Engineer: The binder covers a helix, the loop after it and a neighbouring strand on a DUF302 domain-containing protein from Pseudomonadota.

The target sequence is: MTHSDSRSVIELNSPFTFEKTVNRLSVAISNAGMKLFALIDHAANARDVGLSMPATVILIYGKAEGGTPVMLASPQSALDLPLHVLVREDIGGRTIVSFRDIVPTLEESGVPAALASRLEPAQNLLLKAIEP

The starting 65-residue minibinder is: MATRESKKADLRRAVEDFAEDVANILDIAEKHGYDDGVQSEIYATLLRLARQNFERTVRRTLAQP

Predicted starting complex, target first:
């Protein structure tokens, strides 16, 4: 089920646990020759200051060969790169994977569609990584 | 319905799955190299998540009637 609306957000239900989903995405990213630049564990950060929230991580990933031509075409696109994907648990304990569709996002920054679309495979692999 | 044999098989699968997760994390680390900063924190987090998944699976398996 998808909720994509006015912000071009793509949401997917993962059939795996939160922890397994993060692992499968990380493996798929690495196997595609891309780098994990950062993993932000929001729930762990909250716990460090005595607060609680559902499991929530952001993976930040990509590679320079893909992103550099885009940023040369539009320097402001560096606000949207490298790519990132959200993994979180909802109230029902389901694992949700979310990301913004990068093509319309980059087009808003003046990046030609043909150039922006070169980054689509880096997002399509996320769908494959969570197939049962 | 869970039997003793079914629980044993499930626990073995959980151990094997955890070992695979750890191996995959080591492969990621080898591909990207090591440093003493941001990269080590990423790998430590991935290992912690693999452990949490394993522990949850074991608890659920043992709690089955």
């Amino acid at each position: 089920m998808t909720h994509s609306d006015s912000r071009s957000v793509i949401e997917l239900n993962s059939p795996f646990t939160f922890e397994k989903t993060v692992n499968r995405l990380s493996v798929a990213i690495s196997n595609a020759g891309m780098k994990l630049f950062a993993l932000i564990d929001h729930a762990a950060n909250a716990r460090d200051v005595g607060l609680s929230m559902p499991a929530t991580v952001i993976l930040i990933y990509g590679k320079a060969e893909g992103g550099t031509p885009v940023m040369l075409a539009s320097p402001q696109s560096a606000l949207d790169l490298p790519l990132h994907v959200l993994v979180r648990e909802d109230i029902g304990g389901r694992t949700i994977v979310s990301f913004r569709d990068i093509v319309p996002t980059l087009e808003e920054s003046g990046v030609p569609a043909a150039l922006a679309s070169r980054l689509e495979p880096a997002q399509n692999l996320l769908l494959k990584a969570i197939e049962p | 319905m869970a039997t003793r044999e079914s629980k044993k098989a499930d626990l073995r699968r959980a151990v094997e799955d955890f070992a695979e997760d750890v191996a995959n994390i080591l492969d990621i680390a080898e591909k990207h190299g090591y440093d003493d900063g941001v990269q080590s924190e990423i790998y430590a987090t991935l290992l912690r998540l693999a452990r949490q998944n394993f522990e949850r699976t074991v608890r659920r398996t043992l709690a089955q009637p």

How do they meet?

Analyst: These structures and outcomes all come from modelling, and none has been checked by experiment. The binder's first helix runs along the target helix, past Lys20, Asn23, Val27 and Ser30, to the loop at Gly33 and Met34. Its second helix lies against the target strand from Lys35 to Asp41 and reaches Thr17, Glu19 and Val22.

Engineer: Each round mutates the running best, initially the starting design. What does H32W do?

Analyst: Predicted binding is greatly improved. In the first helix, binder His32 hydrogen-bonds to the backbone of target Met34 and rests against Lys35. Tryptophan spreads across target Gly33, Met34 and Lys35 and hydrogen-bonds to Ser30. Its larger ring probably covers this loop better while still offering a hydrogen-bond donor. This becomes the running best.

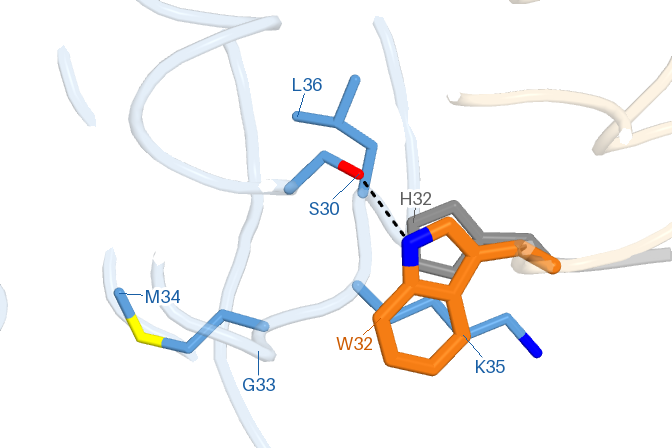
H32W beside target Ser30 and Gly33 to Leu36, with the old side chain gray, the new one orange and target residues blue. Throughout, dashed lines are the polar contacts of just the one model drawn; the text counts only contacts that most of the models share.

Engineer: What about R4L/D27A/W32H/Q39M?

Analyst: Predicted binding is sharply reduced, so the set is dropped. Histidine gives up the tryptophan's broad coverage. In the second helix, methionine cannot make binder Gln39's hydrogen bond to the backbone of target Leu36, and only grazes that residue. Binder positions 4 and 27 have no stable contact either way, so the other two mutations are the likelier causes.

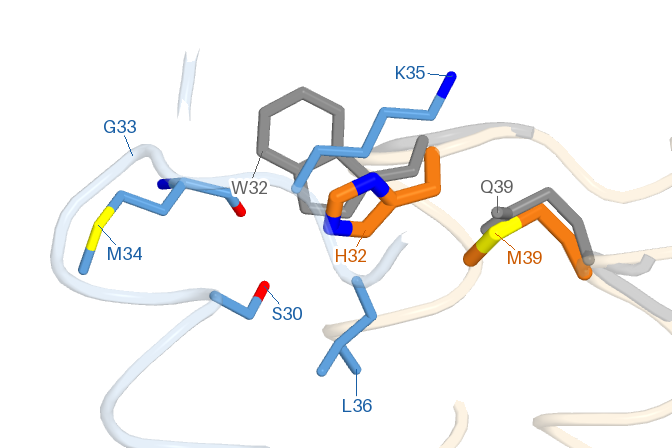
W32H and Q39M near target Ser30, Met34, Lys35 and Leu36.

Engineer: And R4L/D21L/E41R/R60E?

Analyst: The combination is predicted to be beneficial, and all four carry forward. Only binder position 21 touches the target. Aspartate forms a salt bridge with target Lys20, whereas leucine packs against Lys20 and Asn23, with its backbone hydrogen-bonding to Asn23. Binder Asn24 also gains a hydrogen bond to that asparagine, and binder Asp17 settles against target Lys20. This round alone cannot apportion the credit.

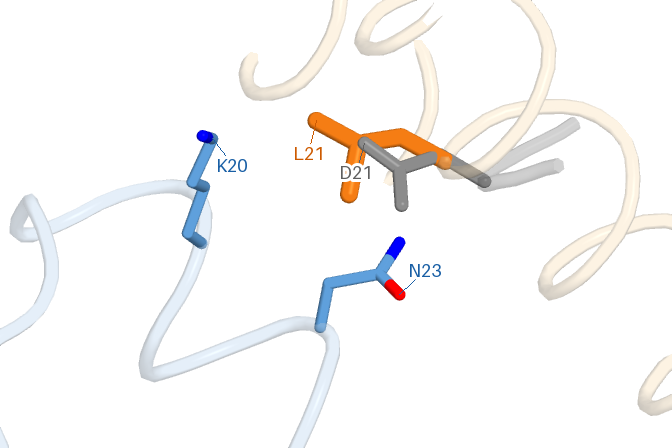
D21L beside target Lys20 and Asn23.

Engineer: How does M1P fare?

Analyst: Predicted binding is unchanged. Neither methionine nor proline at the binder's flexible tip has a lasting target contact, and Met1 stays.

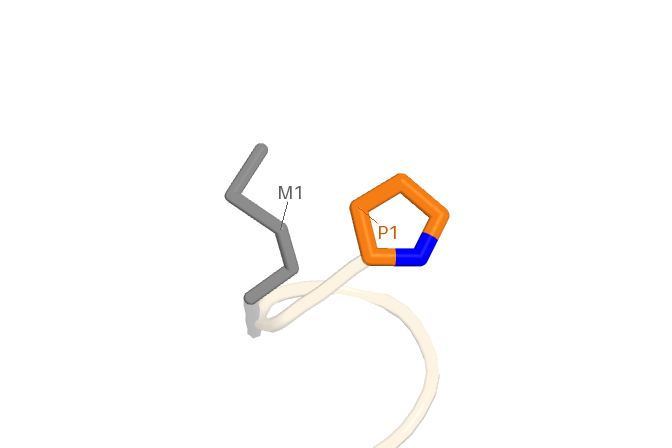
M1P, with no target residue near enough to draw.

Engineer: What follows from F18Y/I25V/D27A?

Analyst: Predicted binding is improved, making this the running best. All three sit in the first helix: positions 18 and 27 stay clear of the target, and 25 only brushes target Asn23, before and after. Elsewhere, binder Ile42 gains packing on target Leu39, while binder Lys31 loses a hydrogen bond to target Asn31. The contacts do not clearly explain the gain.

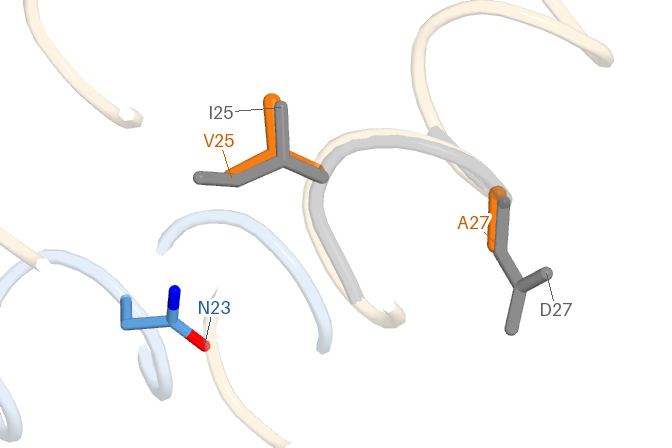
I25V and D27A, with target Asn23.

Engineer: What happens with L21D?

Analyst: It is predicted to be deleterious, so leucine stays. The salt bridge to target Lys20 returns, but binder position 21 loses its contacts with target Asn23, and binder Asn24 loses its hydrogen bond there too. This isolates one of the earlier mutations and suggests that nonpolar packing here is worth more than an exposed charge pair.

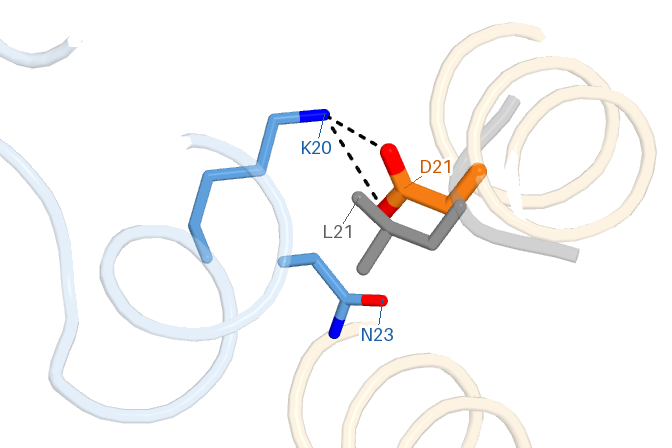
L21D next to target Lys20 and Asn23.

Engineer: And D17E?

Analyst: Predicted binding is essentially unchanged. Either acid at binder position 17 packs against target Lys20 and forms a salt bridge with it, so the extra length seems immaterial. The running best keeps Asp17.

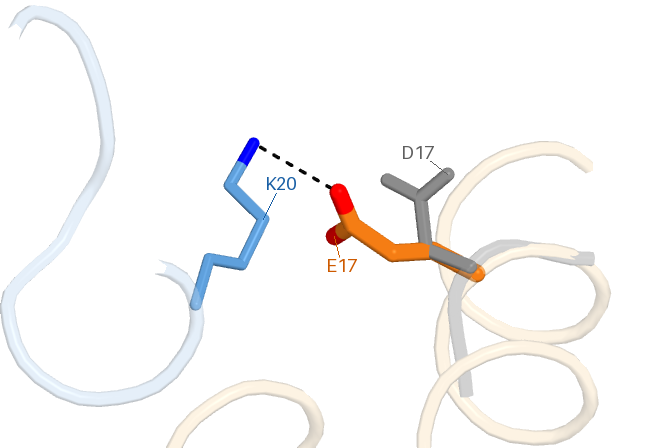
D17E alongside target Lys20.

Engineer: What does R56N do?

Analyst: It is predicted to be neutral and is not adopted. Binder Arg56, late in the second helix, forms a salt bridge with target Glu19, which the shorter, uncharged asparagine hardly reaches. That pair apparently adds little, perhaps because water competes for both charges.

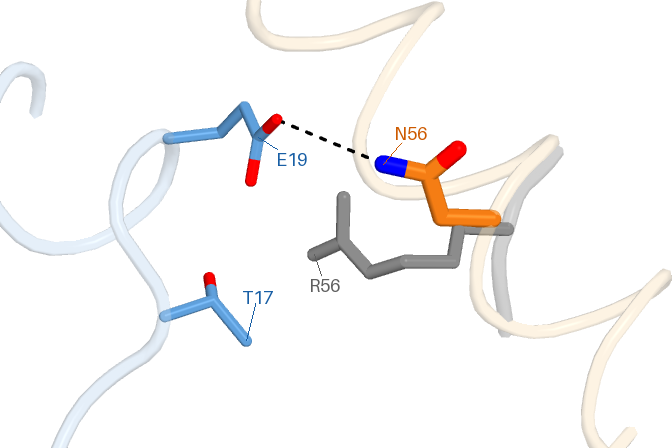
R56N near target Thr17 and Glu19.

Engineer: How about Q39H?

Analyst: Predicted binding is about the same, and Gln39 remains. Histidine loses the packing against target Lys35 but keeps the hydrogen bond to the backbone of Leu36. Either side chain seems able to satisfy the strand. Nearby, binder Trp32 trades its hydrogen bond to target Ser30 for one to the Met34 backbone.

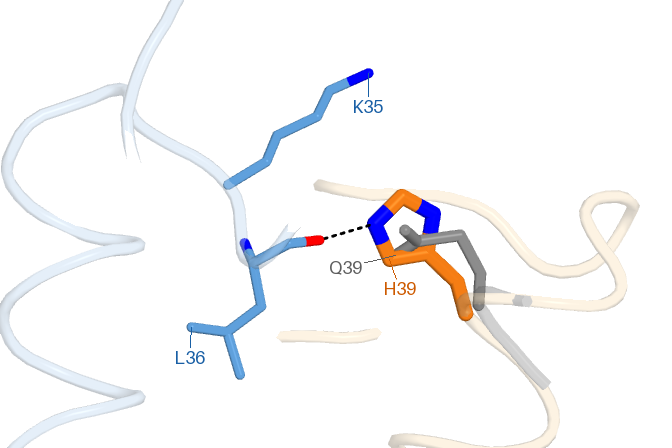
Q39H beside target Lys35 and Leu36.

Engineer: And Q52R?

Analyst: This mutation is predicted to be neutral. Binder Gln52 already lies against target Glu19 and hydrogen-bonds to it. Arginine keeps the packing and makes a salt bridge instead, apparently an even exchange. Glutamine is retained.

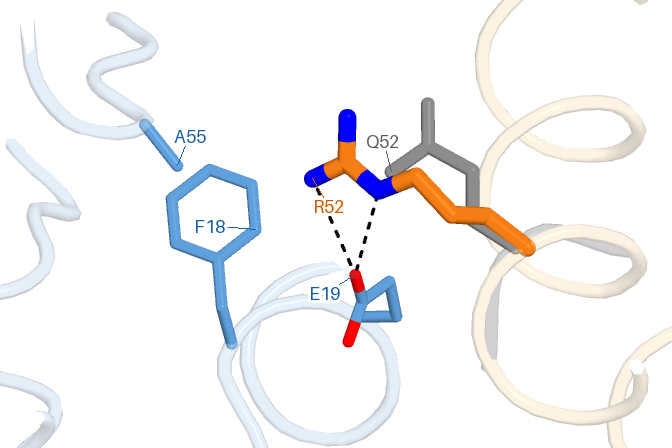
Q52R with target Phe18, Glu19 and Ala55.

Engineer: What comes of D35G/S40Q/Q64A?

Analyst: Predicted binding is unchanged, and none is kept. These binder positions lie in the connecting loop, the second helix and the tail, without a consistent target contact in either version.

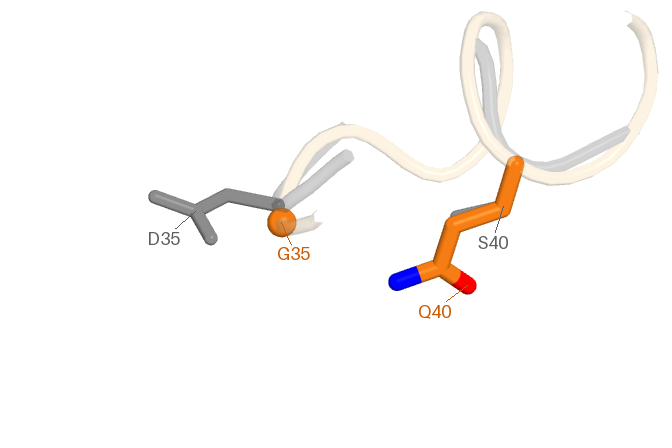
D35G and S40Q, with no target residue within drawing range.

Engineer: What about Y18A/W32H/T57N/Q64A?

Analyst: Predicted binding is greatly reduced, and the running best stands. The variant has no reliably modelled position on the target, so its contacts cannot be read. Of the replaced residues, only binder Trp32 has steady target contacts, making its loss a suspect. Removing Tyr18's bulk might also loosen the binder's own fold.

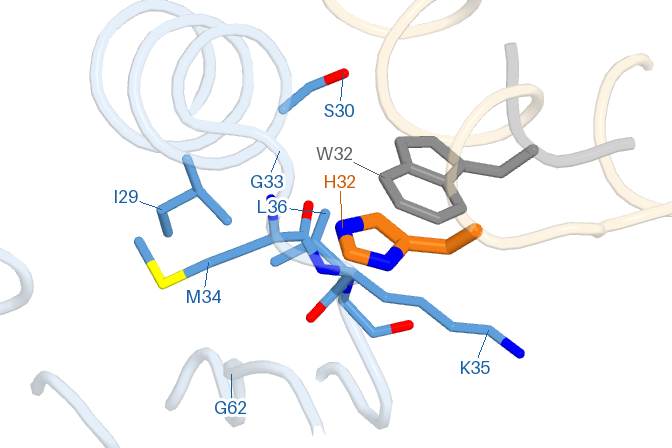
W32H overlaid on the earlier design's pose, near target Ser30, Gly33, Met34 and Lys35.

Engineer: And D17E/W32H/T45L/R48H?

Analyst: The set is predicted to be deleterious and is left behind. Binder Glu17 still pairs with target Lys20, and Leu45 rests on target Leu39 as threonine does. Binder His48 loses arginine's salt bridge to target Asp41, along with its proximity to the like-charged Arg47. Binder His32 hydrogen-bonds to target Ser30 and Met34 but no longer packs on Gly33 and Met34. That lost coverage is a plausible cause, though not isolated here.

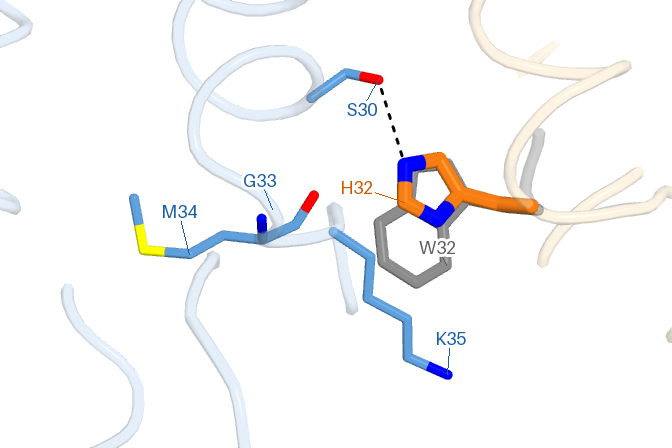
W32H with target Ser30, Gly33, Met34 and Lys35.

Engineer: How does N24E fare?

Analyst: Predicted binding is strongly reduced, so Asn24 stays. Glutamate still touches target Val27 but loses the hydrogen bond to Asn23. Binder Leu21's backbone bond to Asn23 also goes, and binder Ile28 and Trp32 lose, respectively, their packing and hydrogen bond with target Ser30. A longer, charged side chain that cannot donate a hydrogen bond probably unsettles the first helix.

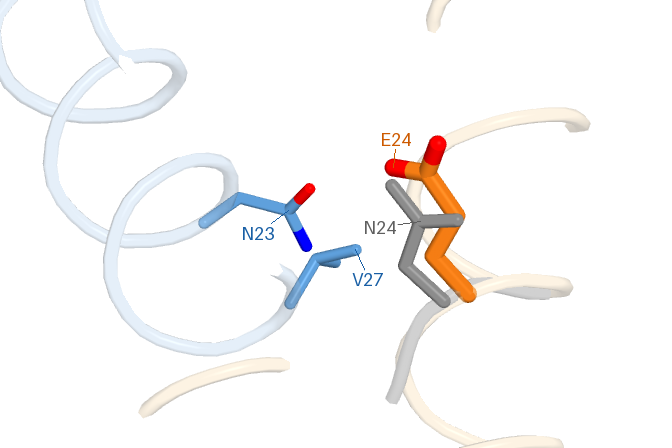
N24E beside target Asn23 and Val27.

Engineer: What does L21M/I28V/R48A/Q52K do?

Analyst: Together they are predicted to be neutral, and the running best is retained. Binder Met21 keeps leucine's contacts and adds target Glu19. The smaller Val28 holds target Val27 and Ser30 but loses Ser26. Binder Ala48 gives up the salt bridge to target Asp41, while Lys52 forms one with target Glu19. Gains and losses may cancel, but Arg48 looks dispensable in this setting.

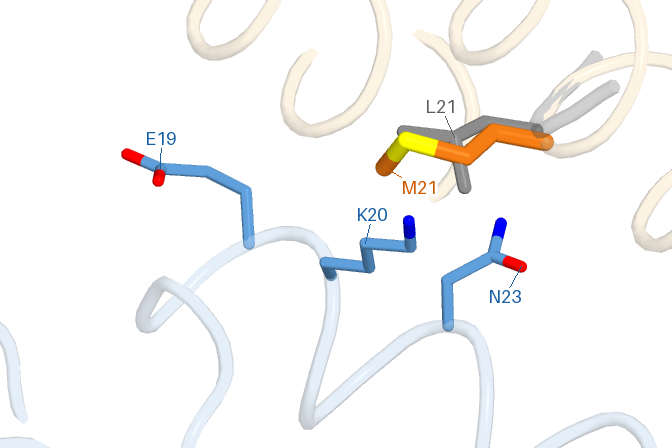
L21M with target Glu19, Lys20 and Asn23.

Engineer: And R56K?

Analyst: Predicted binding is unchanged. Lysine keeps the salt bridge to target Glu19 and adds one to Glu89. As with asparagine, altering the charge pairs at this binder position seems to matter little. Arg56 stays.

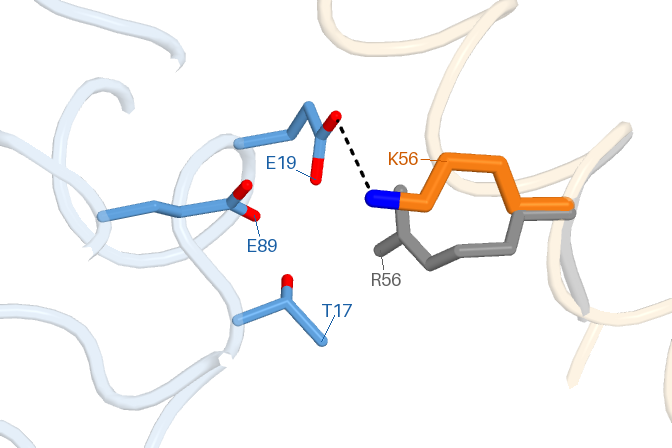
R56K near target Thr17, Glu19 and Glu89.

Engineer: What happens with W32R?

Analyst: Predicted binding is reduced, and tryptophan is kept. Arginine touches only target Lys35, losing the packing on Gly33 and Met34 and the hydrogen bond to Ser30. Taken with histidine, this suggests the loop favors a broad aromatic surface, which a long, flexible side chain cannot supply.

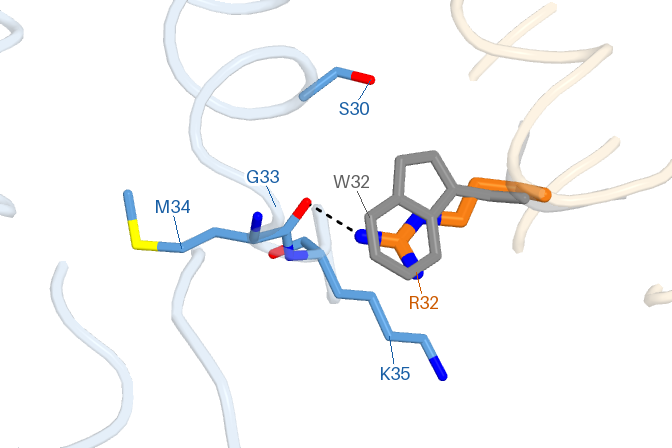
W32R beside target Ser30, Gly33, Met34 and Lys35.

Engineer: How about L21F/V25I/Q52N?

Analyst: The combination is predicted to be deleterious and is not carried forward. Binder Phe21 contacts the same target residues as methionine, and Ile25, like valine, only skims target Asn23. The shorter binder Asn52 loses glutamine's hydrogen bond and most of its contact with target Glu19. That loss, the rigid ring at 21 or reversing the earlier I25V could each contribute.

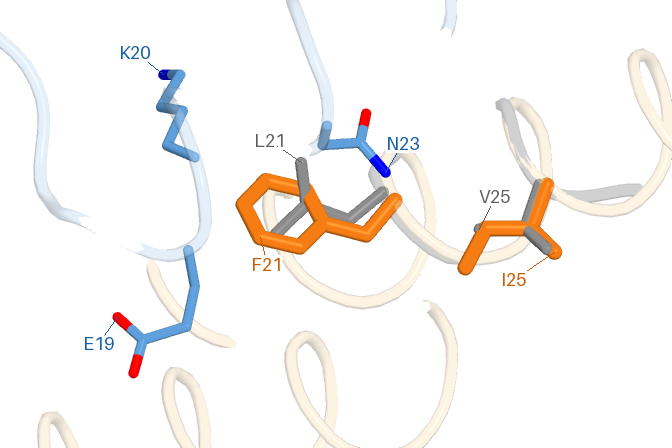
L21F and V25I near target Glu19, Lys20 and Asn23.

Engineer: And Q39E/I42Y/L49E?

Analyst: Predicted binding is greatly reduced, so these are discarded. No dependable pose emerges, leaving only the old contacts to reason from. Glutamate at binder position 39 lacks glutamine's donor for the target Leu36 backbone. Tyrosine may crowd the spot where binder Ile42 meets target Leu36, Ala38 and Leu39. Glutamate replacing binder Leu49 would put a negative charge beside target Glu19 and nonpolar Val22. Any of these could be responsible.

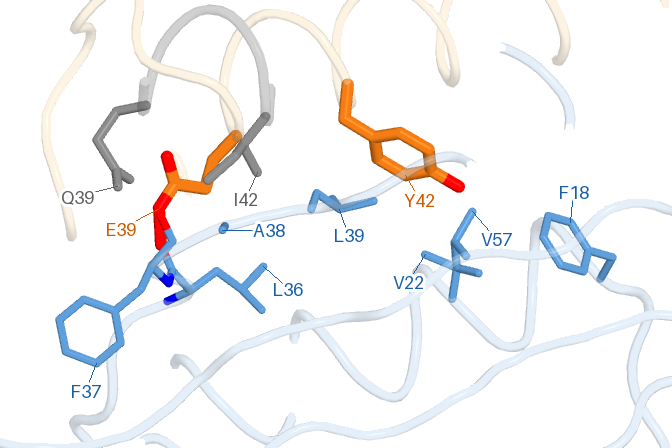
I42Y and Q39E near target Val22, Leu36, Phe37, Ala38 and Leu39.

Engineer: Which design comes out best overall?

Analyst: The one carrying R4L/F18Y/D21L/I25V/D27A/H32W/E41R/R60E. Its interface is modelled with confidence, and predicted binding is greatly improved over the start.

Its sequence is: MATLESKKADLRRAVEDYAELVANVLAIAEKWGYDDGVQSRIYATLLRLARQNFERTVRETLAQP

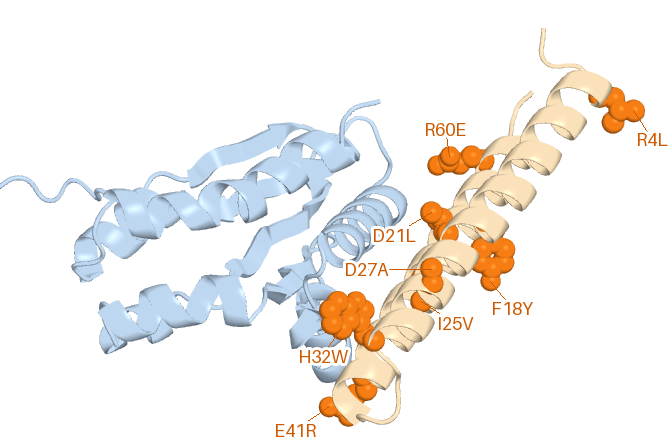
The final complex, with the target pale blue, the binder pale orange and side chains that differ from the start as orange spheres.

Engineer: What does this target want from a binder?

Analyst: The predictions most clearly favor three features of the binder's first helix. Tryptophan at 32 covers the target loop from Gly33 to Lys35. Asparagine at 24 hydrogen-bonds to target Asn23. Leucine at 21 packs against target Lys20 and Asn23, with methionine a possible alternative. Binder Ile28 adds packing around target Val27.

On the second helix, they favor a hydrogen-bond donor at 39, glutamine or histidine, for the backbone of target Leu36. Aliphatic side chains at 42 and 49 appear to suit the target strand and Val22, though that evidence comes only from combined mutations.

Charge pairs seem more negotiable: binder position 17 accepts either acid, and extra salt bridges from 52 or 56 bring no predicted gain. What the predictions disfavor is histidine or arginine at 32, aspartate at 21, glutamate at 24 and, more tentatively, added bulk or charge where the second helix packs against the target's nonpolar residues.